The surface this nanobody covers is built mostly from helices, edged by a short strand and a few loops, and it mixes nonpolar side chains with many acidic ones. It belongs to a PqqD family protein from unclassified Theionarchaea, and the sequence may represent one domain of that protein. Every structure and every shift in binding described here is a computed prediction, unconfirmed by measurement.

Target sequence: MEHDYKPKKTDRLISREEDENLLIFDPDTGSIKVLNETAALIWNSIDEKNSVKDIVDIICRENPDEDRKTIEEDVLRFLRDLQEHSYIEE

Starting nanobody: QVQLVEYGGGSVQAGGYLRLSCVASGSISSFVGMGWYRQAPGKERELVASIGRFGKTDYADSVKGRFTISRDNAKNTVYLQMNSLKPEDTAVYYCAAQPSYLSSERYWGQGTQVTVSS

Backbone model:
């Protein structure tokens, strides 16, 4: 996944903030996924304008004591998981 | 694939303390979260404490200020320090690990009994 790639959320998904978590409902499968605070921030940063690099920058800004390479690996892993579930477009 | 084993359970008087350890058979640094759950007889399993990949902790209201979760990635171990124990803390305590942000599945330990006498 290239750092200049700009992910796009799949249009069918319904998301809703609940307390400190974010719920993603997929009406095609009936699946509900619960995202913790970090995953929710990544998800909310996917807007067709932010590249992968921009998303990593956002997470780094919110976690200034954490190593950037570690954050980058975590973001990429989550984006791949989203792609595998068809939650983001190709 | 990853095995979790809890240690440190036992019997203690009210007001006492215990330290639980959860040792993983593999690296814990890649898990997106780890935590401690407990289940008292006749009750549902409930979250006690969690620690995220970047060290953010969360606690059940009933244990705030008394329990502390921590992790040691080099030892593949998560700890629960339990202070000022109450009879209501009596339960089987389970370690759990979340392997990815989208996973609903957890890796679970077999549990360790904590009994607090009044």
């Amino acid at each position: 996944m290239e750092h200049d790639y700009k992910p796009k959320k799949t249009d069918r998904l319904i998301s809703r903030e609940e307390d400190e978590n974010l719920l993603i409902f997929d009406p095609d499968t009936g699946s509900i996924k619960v995202l913790n605070e970090t995953a929710a921030l990544i998800w909310n940063s996917i807007d067709e304008k932010n590249s992968v690099k921009d998303i990593v920058d956002i997470i780094c800004r919110e976690n200034p004591d954490e190593d950037r390479k570690t954050i980058e690996e975590d973001v990429l892993r989550f984006l791949r998981d989203l792609q595998e579930h068809s939650y983001i477009e190709e | 694939q990853v095995q979790l084993v809890e240690y440190g359970g036992g019997s203690v008087q009210a007001g006492g303390y215990l330290r639980l350890s959860c040792v993983a058979s593999g690296s814990i640094s890649s898990f997106v979260g780890m935590g401690w759950y407990r289940q008292a007889p006749g009750k549902e399993r409930e979250l006690v404490a969690s620690i995220g990949r970047f060290g953010k902790t969360d606690y059940a209201d009933s244990v705030k200020g008394r329990f502390t979760i921590s992790r040691d990635n080099a030892k593949n171990t998560v700890y629960l320090q339990m202070n000022s124990l109450k009879p209501e803390d009596t339960a089987v305590y389970y370690c759990a690990a979340q392997p990815s942000y989208l996973s609903s599945e957890r890796y679970w330990g077999q549990g360790t009994q904590v009994t607090v006498s009044s």

Residues are numbered sequentially along each chain, not by an antibody scheme. At the start, the binder's CDR2 lays Phe54 against the target's Thr38, Asn63, Glu66, Ile71 and Asp74, while its Arg53 and Lys56 form salt bridges with the target's Asp74 and Glu37. In CDR3, Tyr101 and Leu102 flank the target's Phe78. The backbones of binder residues Ser30 and Pro99 hydrogen-bond to the target's Arg77. Each step changes binder residues in the running best and is compared with it.

The first step, Phe54Trp/Lys56Arg/Tyr101Phe, gives a far better predicted binder. Trp54 keeps the old ring's contacts, extends to the target's Leu41, Ile42 and Ile59, and hydrogen-bonds to Asp74. An indole suits such a site, offering a broad nonpolar face and an NH donor. Arg56 retains the salt bridge to the target's Glu37, adding packing on Leu41 and a hydrogen bond to Asn63. Phe101 gives up the tyrosine's contact with the target's Asn36 and its hydrogen bond to Asp74, but now rests against Arg77. The binder's Arg53 also gains packing and a backbone hydrogen bond with the target's Thr38. No single change can take the credit, and all three enter the running best.

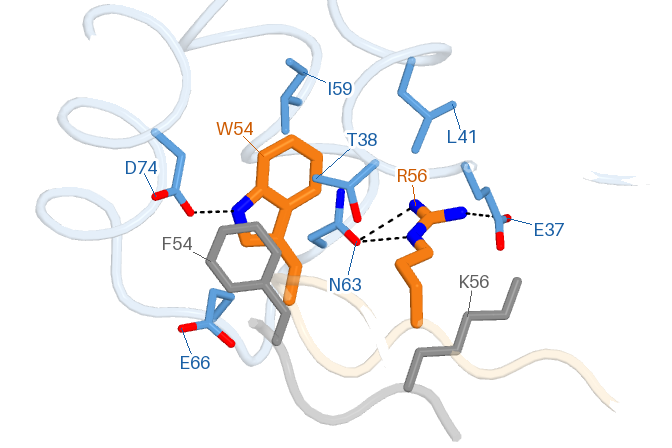
Phe54Trp and Lys56Arg near the target's Glu37, Leu41, Ile59, Asn63 and Asp74, with old side chains gray, new ones orange and target residues blue. Only one of the repeated predictions is pictured each time, with dashes for its possible hydrogen bonds; the description keeps to bonds found in a majority of the models.

With Gly33Val/Leu102Ile, computed binding goes down sharply. The variant has no reliable placement on the target, so only the old contacts can guide us. The binder's Gly33, in CDR1, grazes the target's Asn36, while Leu102 packs against the target's Lys33, Phe78, Asp81, Leu82 and His85. Both replacements branch close to the backbone, which could crowd the first site or spoil the fit at the second.

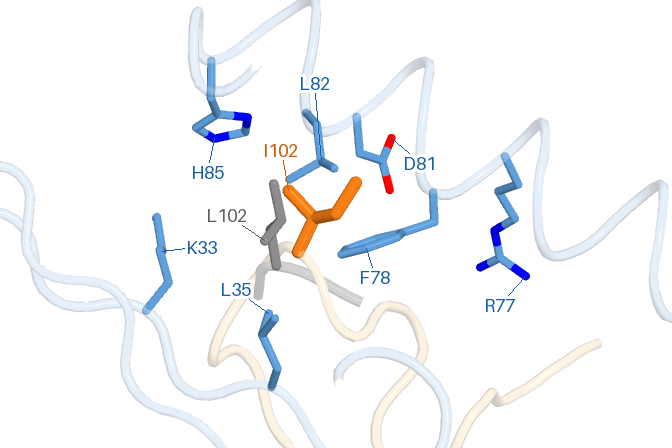
Leu102Ile laid onto the earlier design's pose, near the target's Lys33, Phe78, Leu82 and His85.

Gly33Asn/Trp54Leu is a much poorer predicted binder, and again the complex cannot be modelled with confidence. Leucine is nonpolar, but it lacks both the breadth with which Trp54 reaches the target's Ile42 and Ile59 and the donor for Asp74. Asparagine may also be too large for the binder's position 33.

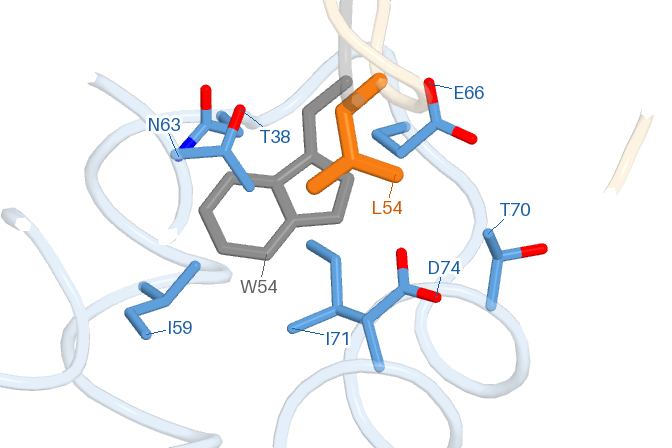
Trp54Leu laid onto the earlier design's pose, among the target's Thr38, Ile59, Ile71 and Asp74.

Next comes Val32Ala/Phe101Glu, and computed binding drops a long way. Glu101 still meets the target's Ala39 and Phe78, but loses Thr38, Asp74 and Arg77 and brings a negative charge close to Asp81. Ala32, in CDR1, lacks valine's backbone hydrogen bond to the target's Asn36, and the binder's Ser30, Arg53 and Pro99 lose their backbone bonds too. A carboxylate probably suits this partly nonpolar, partly acidic site badly, and the disturbance spreads through all three loops.

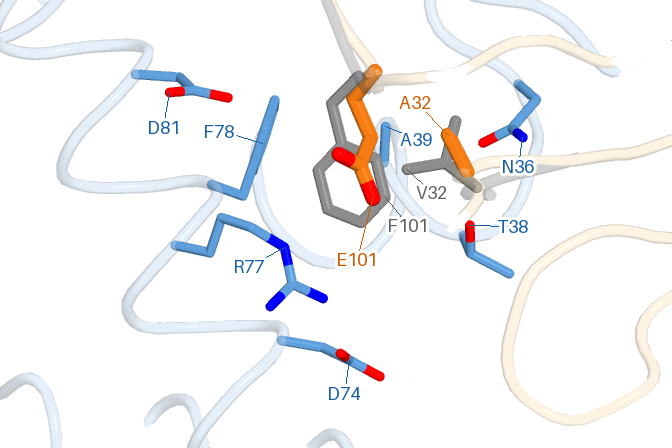
Phe101Glu and Val32Ala with the target's Asn36, Ala39, Phe78 and Asp81.

Gly52Leu/Phe101Tyr makes a far poorer predicted binder. Tyr101 recovers its hydrogen bond to the target's Asp74 and its contact with Asn36, at the expense of packing on Arg77. Leu52, in CDR2, only brushes the target's Asn36 and Thr38. Meanwhile the binder's Arg53 loses its hold on Thr38 and sits near the like-charged Arg77, and Val32 loses its backbone bond to Asn36. Either the hydroxyl or the leucine's bulk may displace the loops: a hydrogen bond gained in one place can come with losses in others.

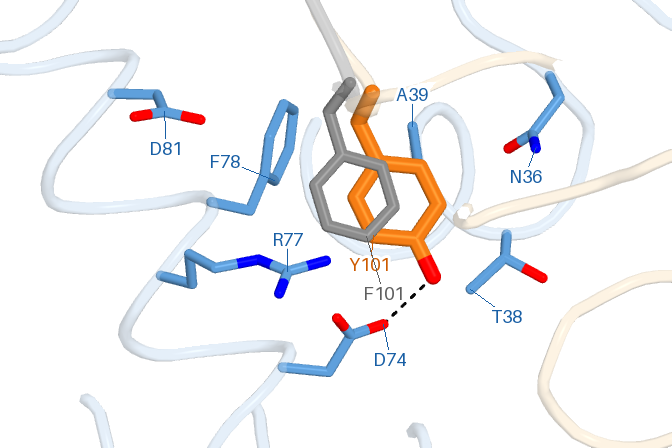
Phe101Tyr beside the target's Asn36, Asp74, Arg77 and Phe78.

After Ser30Asn/Arg56Tyr, computed binding is much lower, and no dependable pose emerges. Ser30 binds the target's Arg77 through its backbone, which asparagine could in principle do as well. Tyrosine, however, cannot replace the salt bridge from Arg56 to the target's Glu37, making it the likelier cause.

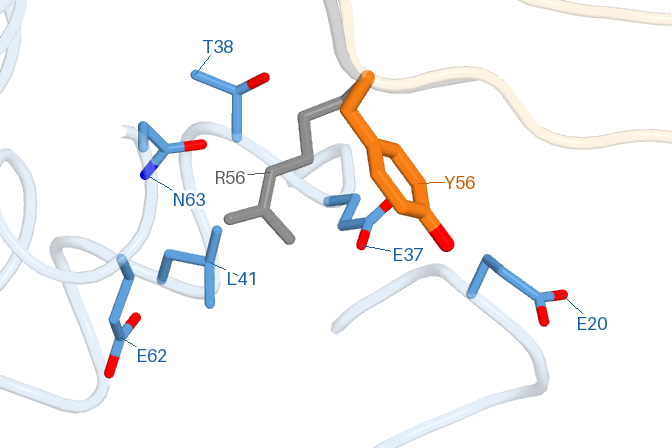
Arg56Tyr laid onto the earlier design's pose, near the target's Glu37, Leu41 and Asn63.

Trp54Phe/Pro99Ala/Leu102Gly also sends computed binding far down. How this variant would sit is uncertain, but each change removes something plausible as a support. Phenylalanine lacks the indole's reach and donor, alanine loosens the CDR3 backbone that bonds to the target's Arg77, and glycine leaves no side chain to cover the target's Phe78 and Leu82.

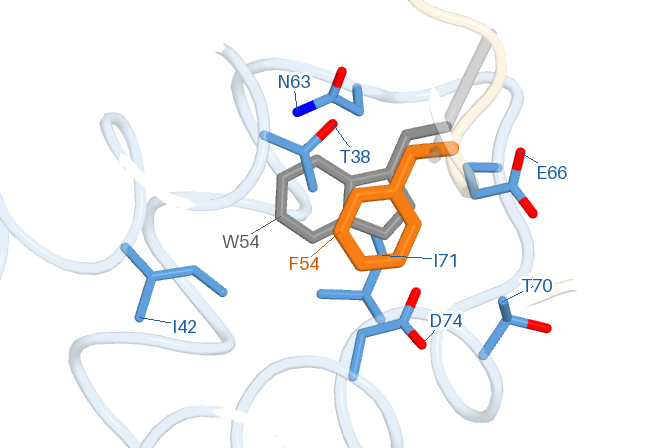
Trp54Phe laid onto the earlier design's pose, with the target's Thr38, Ile42, Ile71 and Asp74.

The pair Trp54Phe/Arg56Ser yields a much poorer predicted binder, with no convincing binding geometry. Serine is neutral and too short to span the target's Glu37, Leu41 and Asn63 as arginine does. Phe54 is compatible with a defined pose in the starting design, so the trouble may lie in weakening both CDR2 positions at once.

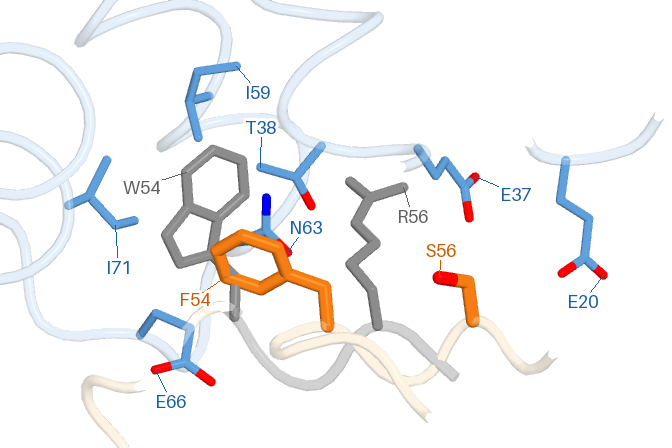
Trp54Phe and Arg56Ser with the target's Glu37, Thr38, Ile59 and Asn63.

Computed binding falls steeply with Arg56Leu/Phe101Tyr, and the placement is again unresolved. Leucine might preserve some packing on the target's Leu41, but it offers nothing to Glu37 or Asn63. Tyr101 has now appeared in two much poorer variants, although never alone, so its own cost remains unknown.

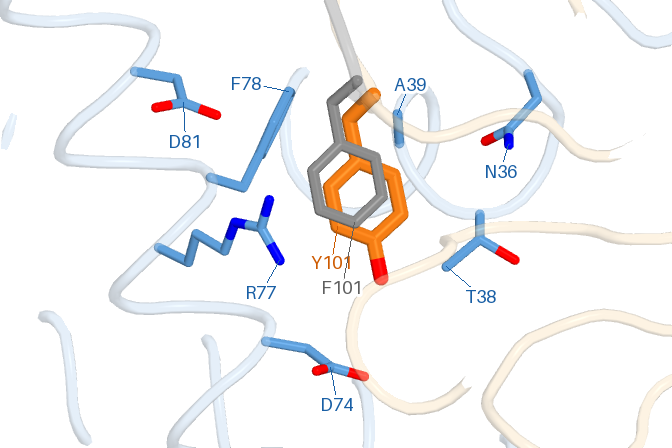
Phe101Tyr among the target's Thr38, Ala39, Asp74 and Phe78.

Gln98Ile/Leu102Met is a far poorer predicted binder and has no trustworthy pose. Gln98, in CDR3, makes only glancing contact with the target's Val34 and Asn36, though it may help shape its loop. Methionine is nonpolar like leucine, but more flexible and unbranched, and may fit less snugly against the target's Phe78 and Leu82. The old contacts do not readily explain so large a loss.

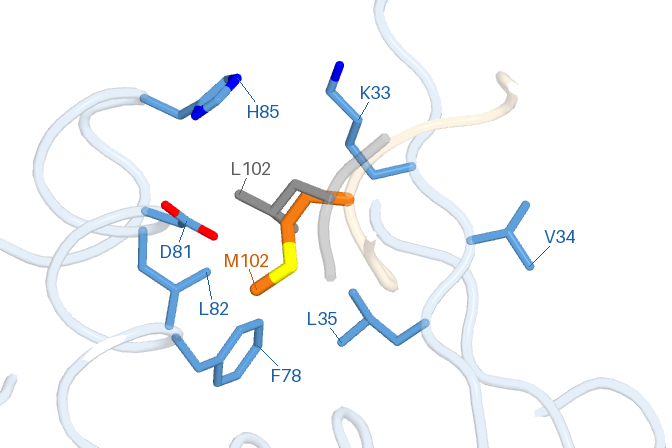
Leu102Met laid onto the earlier design's pose, near the target's Lys33, Phe78, Leu82 and His85.

For Thr57Val/Phe101His, computed binding goes down by a wide margin, and no clear arrangement is found. Thr57, in CDR2, scarcely meets the target's Glu37, and valine has much the same shape. Histidine keeps a ring at 101, but a smaller, more polar one, which probably pairs less well with the target's Ala39 and Phe78.

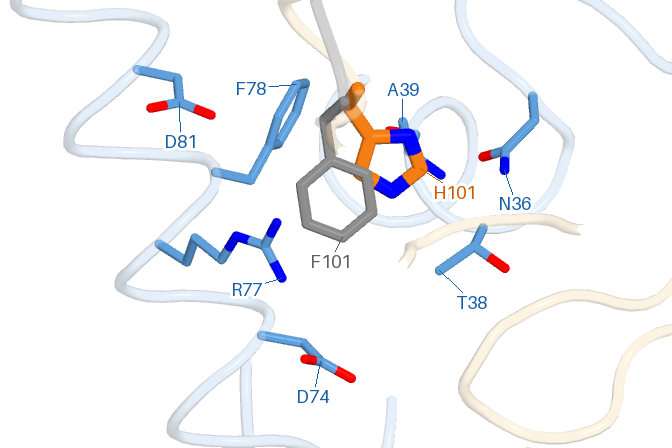
Phe101His laid onto the earlier design's pose, with the target's Ala39, Asp74, Arg77 and Phe78.

Arg56Lys/Ser100Asp produces a much poorer predicted binder. Lys56 still touches the target's Glu37, but the salt bridge, the Leu41 packing and the Asn63 hydrogen bond are gone, as is the binder's Arg53 contact with Thr38. In CDR3, Ser100 hardly engages the target, whereas Asp100 forms a salt bridge with the target's Arg77 while lying near the like-charged Asp81. The losses cluster in CDR2, suggesting that positive charge alone cannot replace arginine's longer reach and multiple donors.

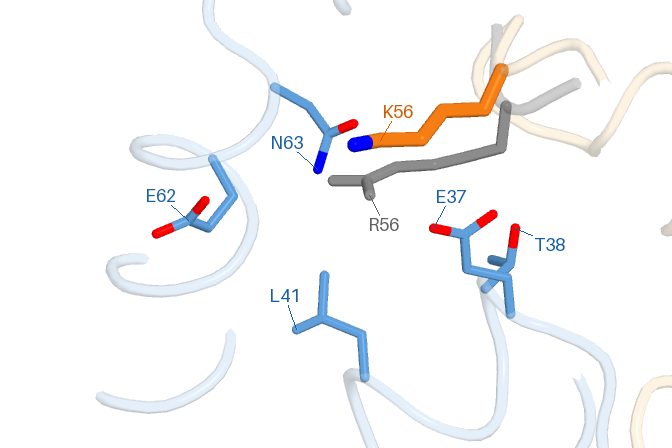
Arg56Lys near the target's Glu37, Leu41 and Asn63.

With Ser30Lys/Asp58Asn, computed binding goes up. Lys30 keeps the backbone hydrogen bond to the target's Arg77 and adds a salt bridge to Glu73. In CDR2, Asn58 packs on the target's Glu20 as aspartate does, but without placing two negative charges together. Both changes make the binder more positive opposite acidic residues, which plausibly explains the gain, and both join the running best.

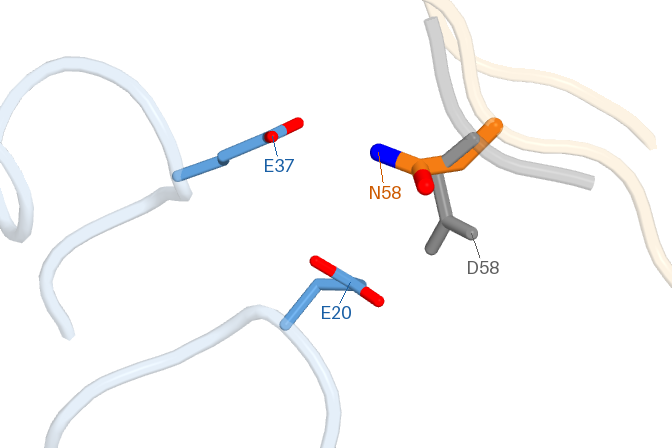
Asp58Asn beside the target's Glu20 and Glu37.

Ser100Arg/Leu102Tyr gives a far poorer predicted binder whose position on the target is uncertain. Arginine at 100 could pair with the target's Asp81, but would also approach the positive Arg77. Tyrosine may be too long and rigid for the site that Leu102 occupies between the target's Lys33, Phe78 and His85.

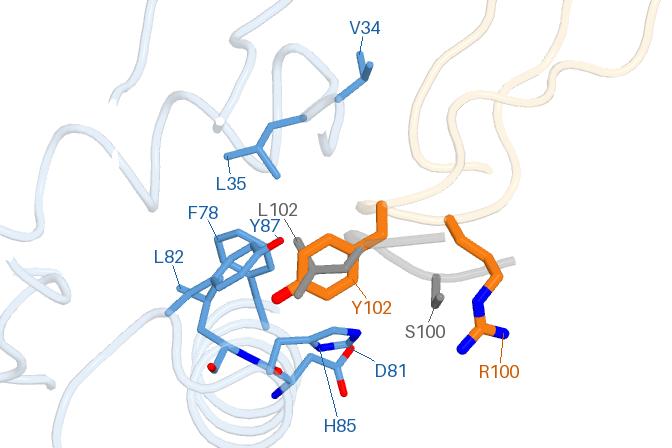
Leu102Tyr and Ser100Arg with the target's Phe78, Asp81, Leu82 and His85.

The step Gly33Ala/Ser100Asp gives a better predicted binder. Asp100 again forms its salt bridge to the target's Arg77, despite the nearby Asp81. Ala33 grazes the target's Asn36 just as glycine does, and the binder's Val32 loses its backbone bond to that residue. The salt bridge is the visible gain, although alanine may help by stiffening CDR1. The result also points to Arg56Lys as the liability in the earlier Asp100 variant, with the caution that the backgrounds differ. Ala33 and Asp100 are carried into the running best.

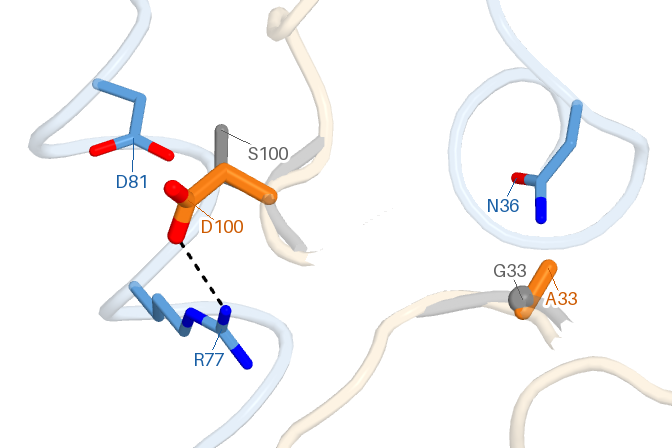
Ser100Asp and Gly33Ala with the target's Asn36, Arg77 and Asp81.

Asp100Ala/Phe101Gly lowers computed binding greatly and leaves no credible pose. Alanine cannot form the salt bridge to the target's Arg77, and glycine removes the ring that lies against Ala39, Asp74, Arg77 and Phe78. Since earlier designs dock without Asp100, the missing ring is probably the larger loss.

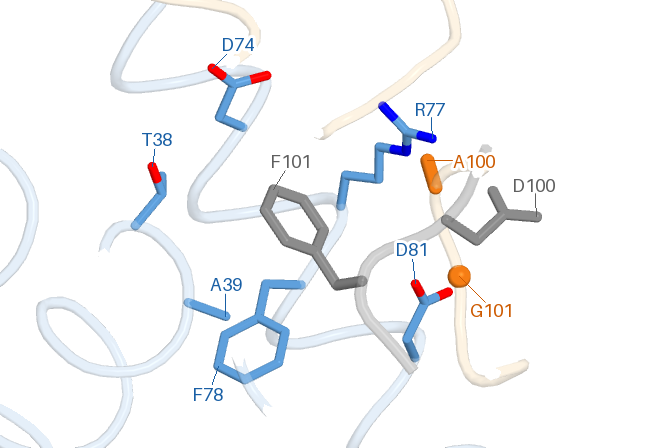
Phe101Gly and Asp100Ala laid onto the earlier design's pose, near the target's Ala39, Arg77 and Phe78.

Lys30Arg/Arg56Phe is a much poorer predicted binder, again without a well-defined complex. Position 30 keeps its charge, and in the current running best it holds only the backbone bond to the target's Arg77, the Glu73 salt bridge being no longer evident. Suspicion therefore falls on Phe56, which can neither pair with the target's Glu37 nor donate a side-chain hydrogen bond to Asn63.

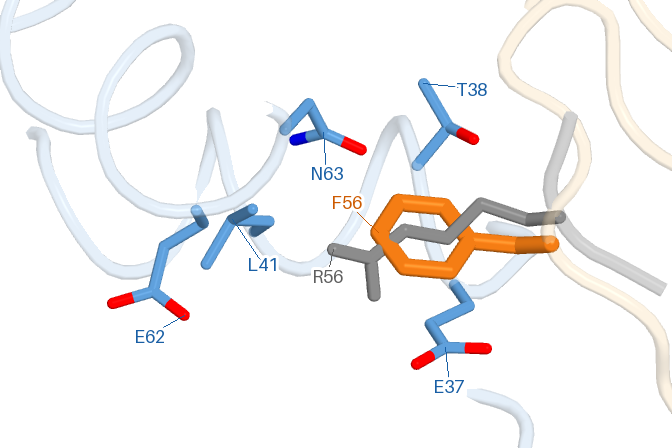
Arg56Phe with the target's Glu37, Leu41 and Asn63.

On making Val32Ala/Phe101Asp, we see computed binding go down heavily, and the docking becomes unreliable. Val32 now touches the target's Asn36 and Arg77 only lightly. Aspartate at 101 would remove the aromatic packing and put a negative charge near the target's Asp74, echoing the glutamate variant. Both of these acidic variants also carry Ala32, so a role for valine in supporting CDR1 cannot be excluded.

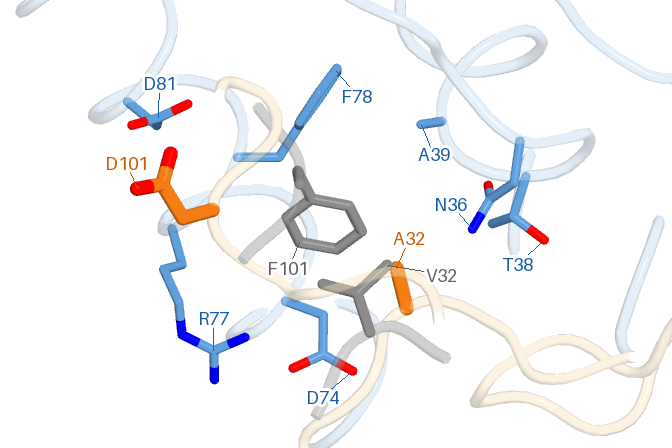
Phe101Asp and Val32Ala with the target's Asn36, Asp74, Arg77 and Phe78.

Arg53Ser/Gln98Val results in a far poorer predicted binder. Ser53 still packs on the target's Thr38 but loses the salt bridge to Asp74, and Val98 makes no consistent contact where glutamine brushes the target's Val34 and Asn36. The lost charge pair is the most direct explanation, although both variants that replace Gln98 fare badly.

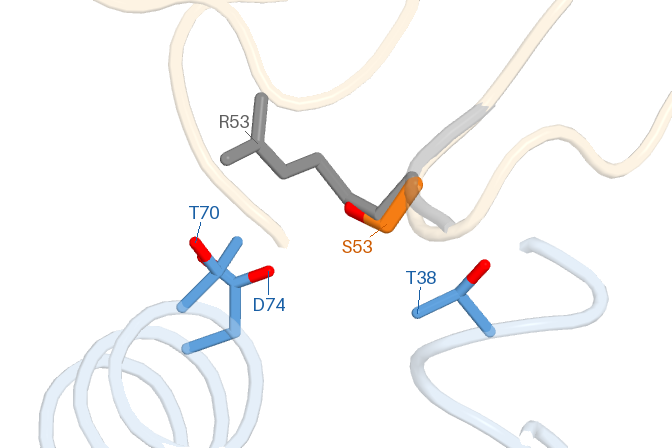
Arg53Ser near the target's Thr38, Thr70 and Asp74.

The best design overall is the one reached with Gly33Ala/Ser100Asp. It differs from the start by Ser30Lys/Gly33Ala/Phe54Trp/Lys56Arg/Asp58Asn/Ser100Asp/Tyr101Phe and is a far better predicted binder, with a confidently modelled interface.

Final nanobody: QVQLVEYGGGSVQAGGYLRLSCVASGSISKFVAMGWYRQAPGKERELVASIGRWGRTNYADSVKGRFTISRDNAKNTVYLQMNSLKPEDTAVYYCAAQPDFLSSERYWGQGTQVTVSS

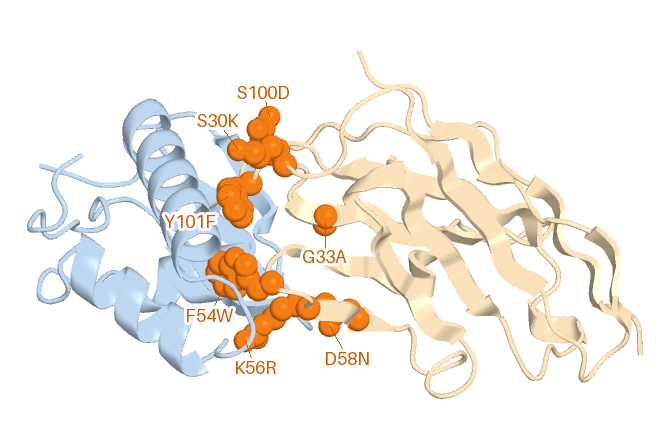
The whole final complex, with the target pale blue, the binder pale orange and the side chains that differ from the start as orange spheres.

The predictions favor a binder that covers this target's nonpolar patches closely and answers the charges around them. In CDR2, they favor tryptophan at 54, reaching the target's Leu41, Ile42, Ile59 and Ile71 while bonding to Asp74, flanked by arginines at 53 and 56 for the target's Asp74 and Glu37. In CDR3, they favor phenylalanine at 101 and leucine at 102 around the target's Phe78, with Pro99 and Asp100 engaging Arg77 through backbone and side chain respectively. Toward the edges, lysine at 30, alanine at 33 and neutral asparagine at 58 accompany better predicted binding.

The same predictions argue against shrinking Trp54, replacing Arg56 even with lysine, removing the charge at 53, putting a polar, acidic or tiny residue at 101, reshaping Leu102, or adding much bulk at 33 or 52. Because every step combines changes, these preferences are inferences, and they are strongest at binder positions 54, 56, 101 and 102, where several different replacements point the same way.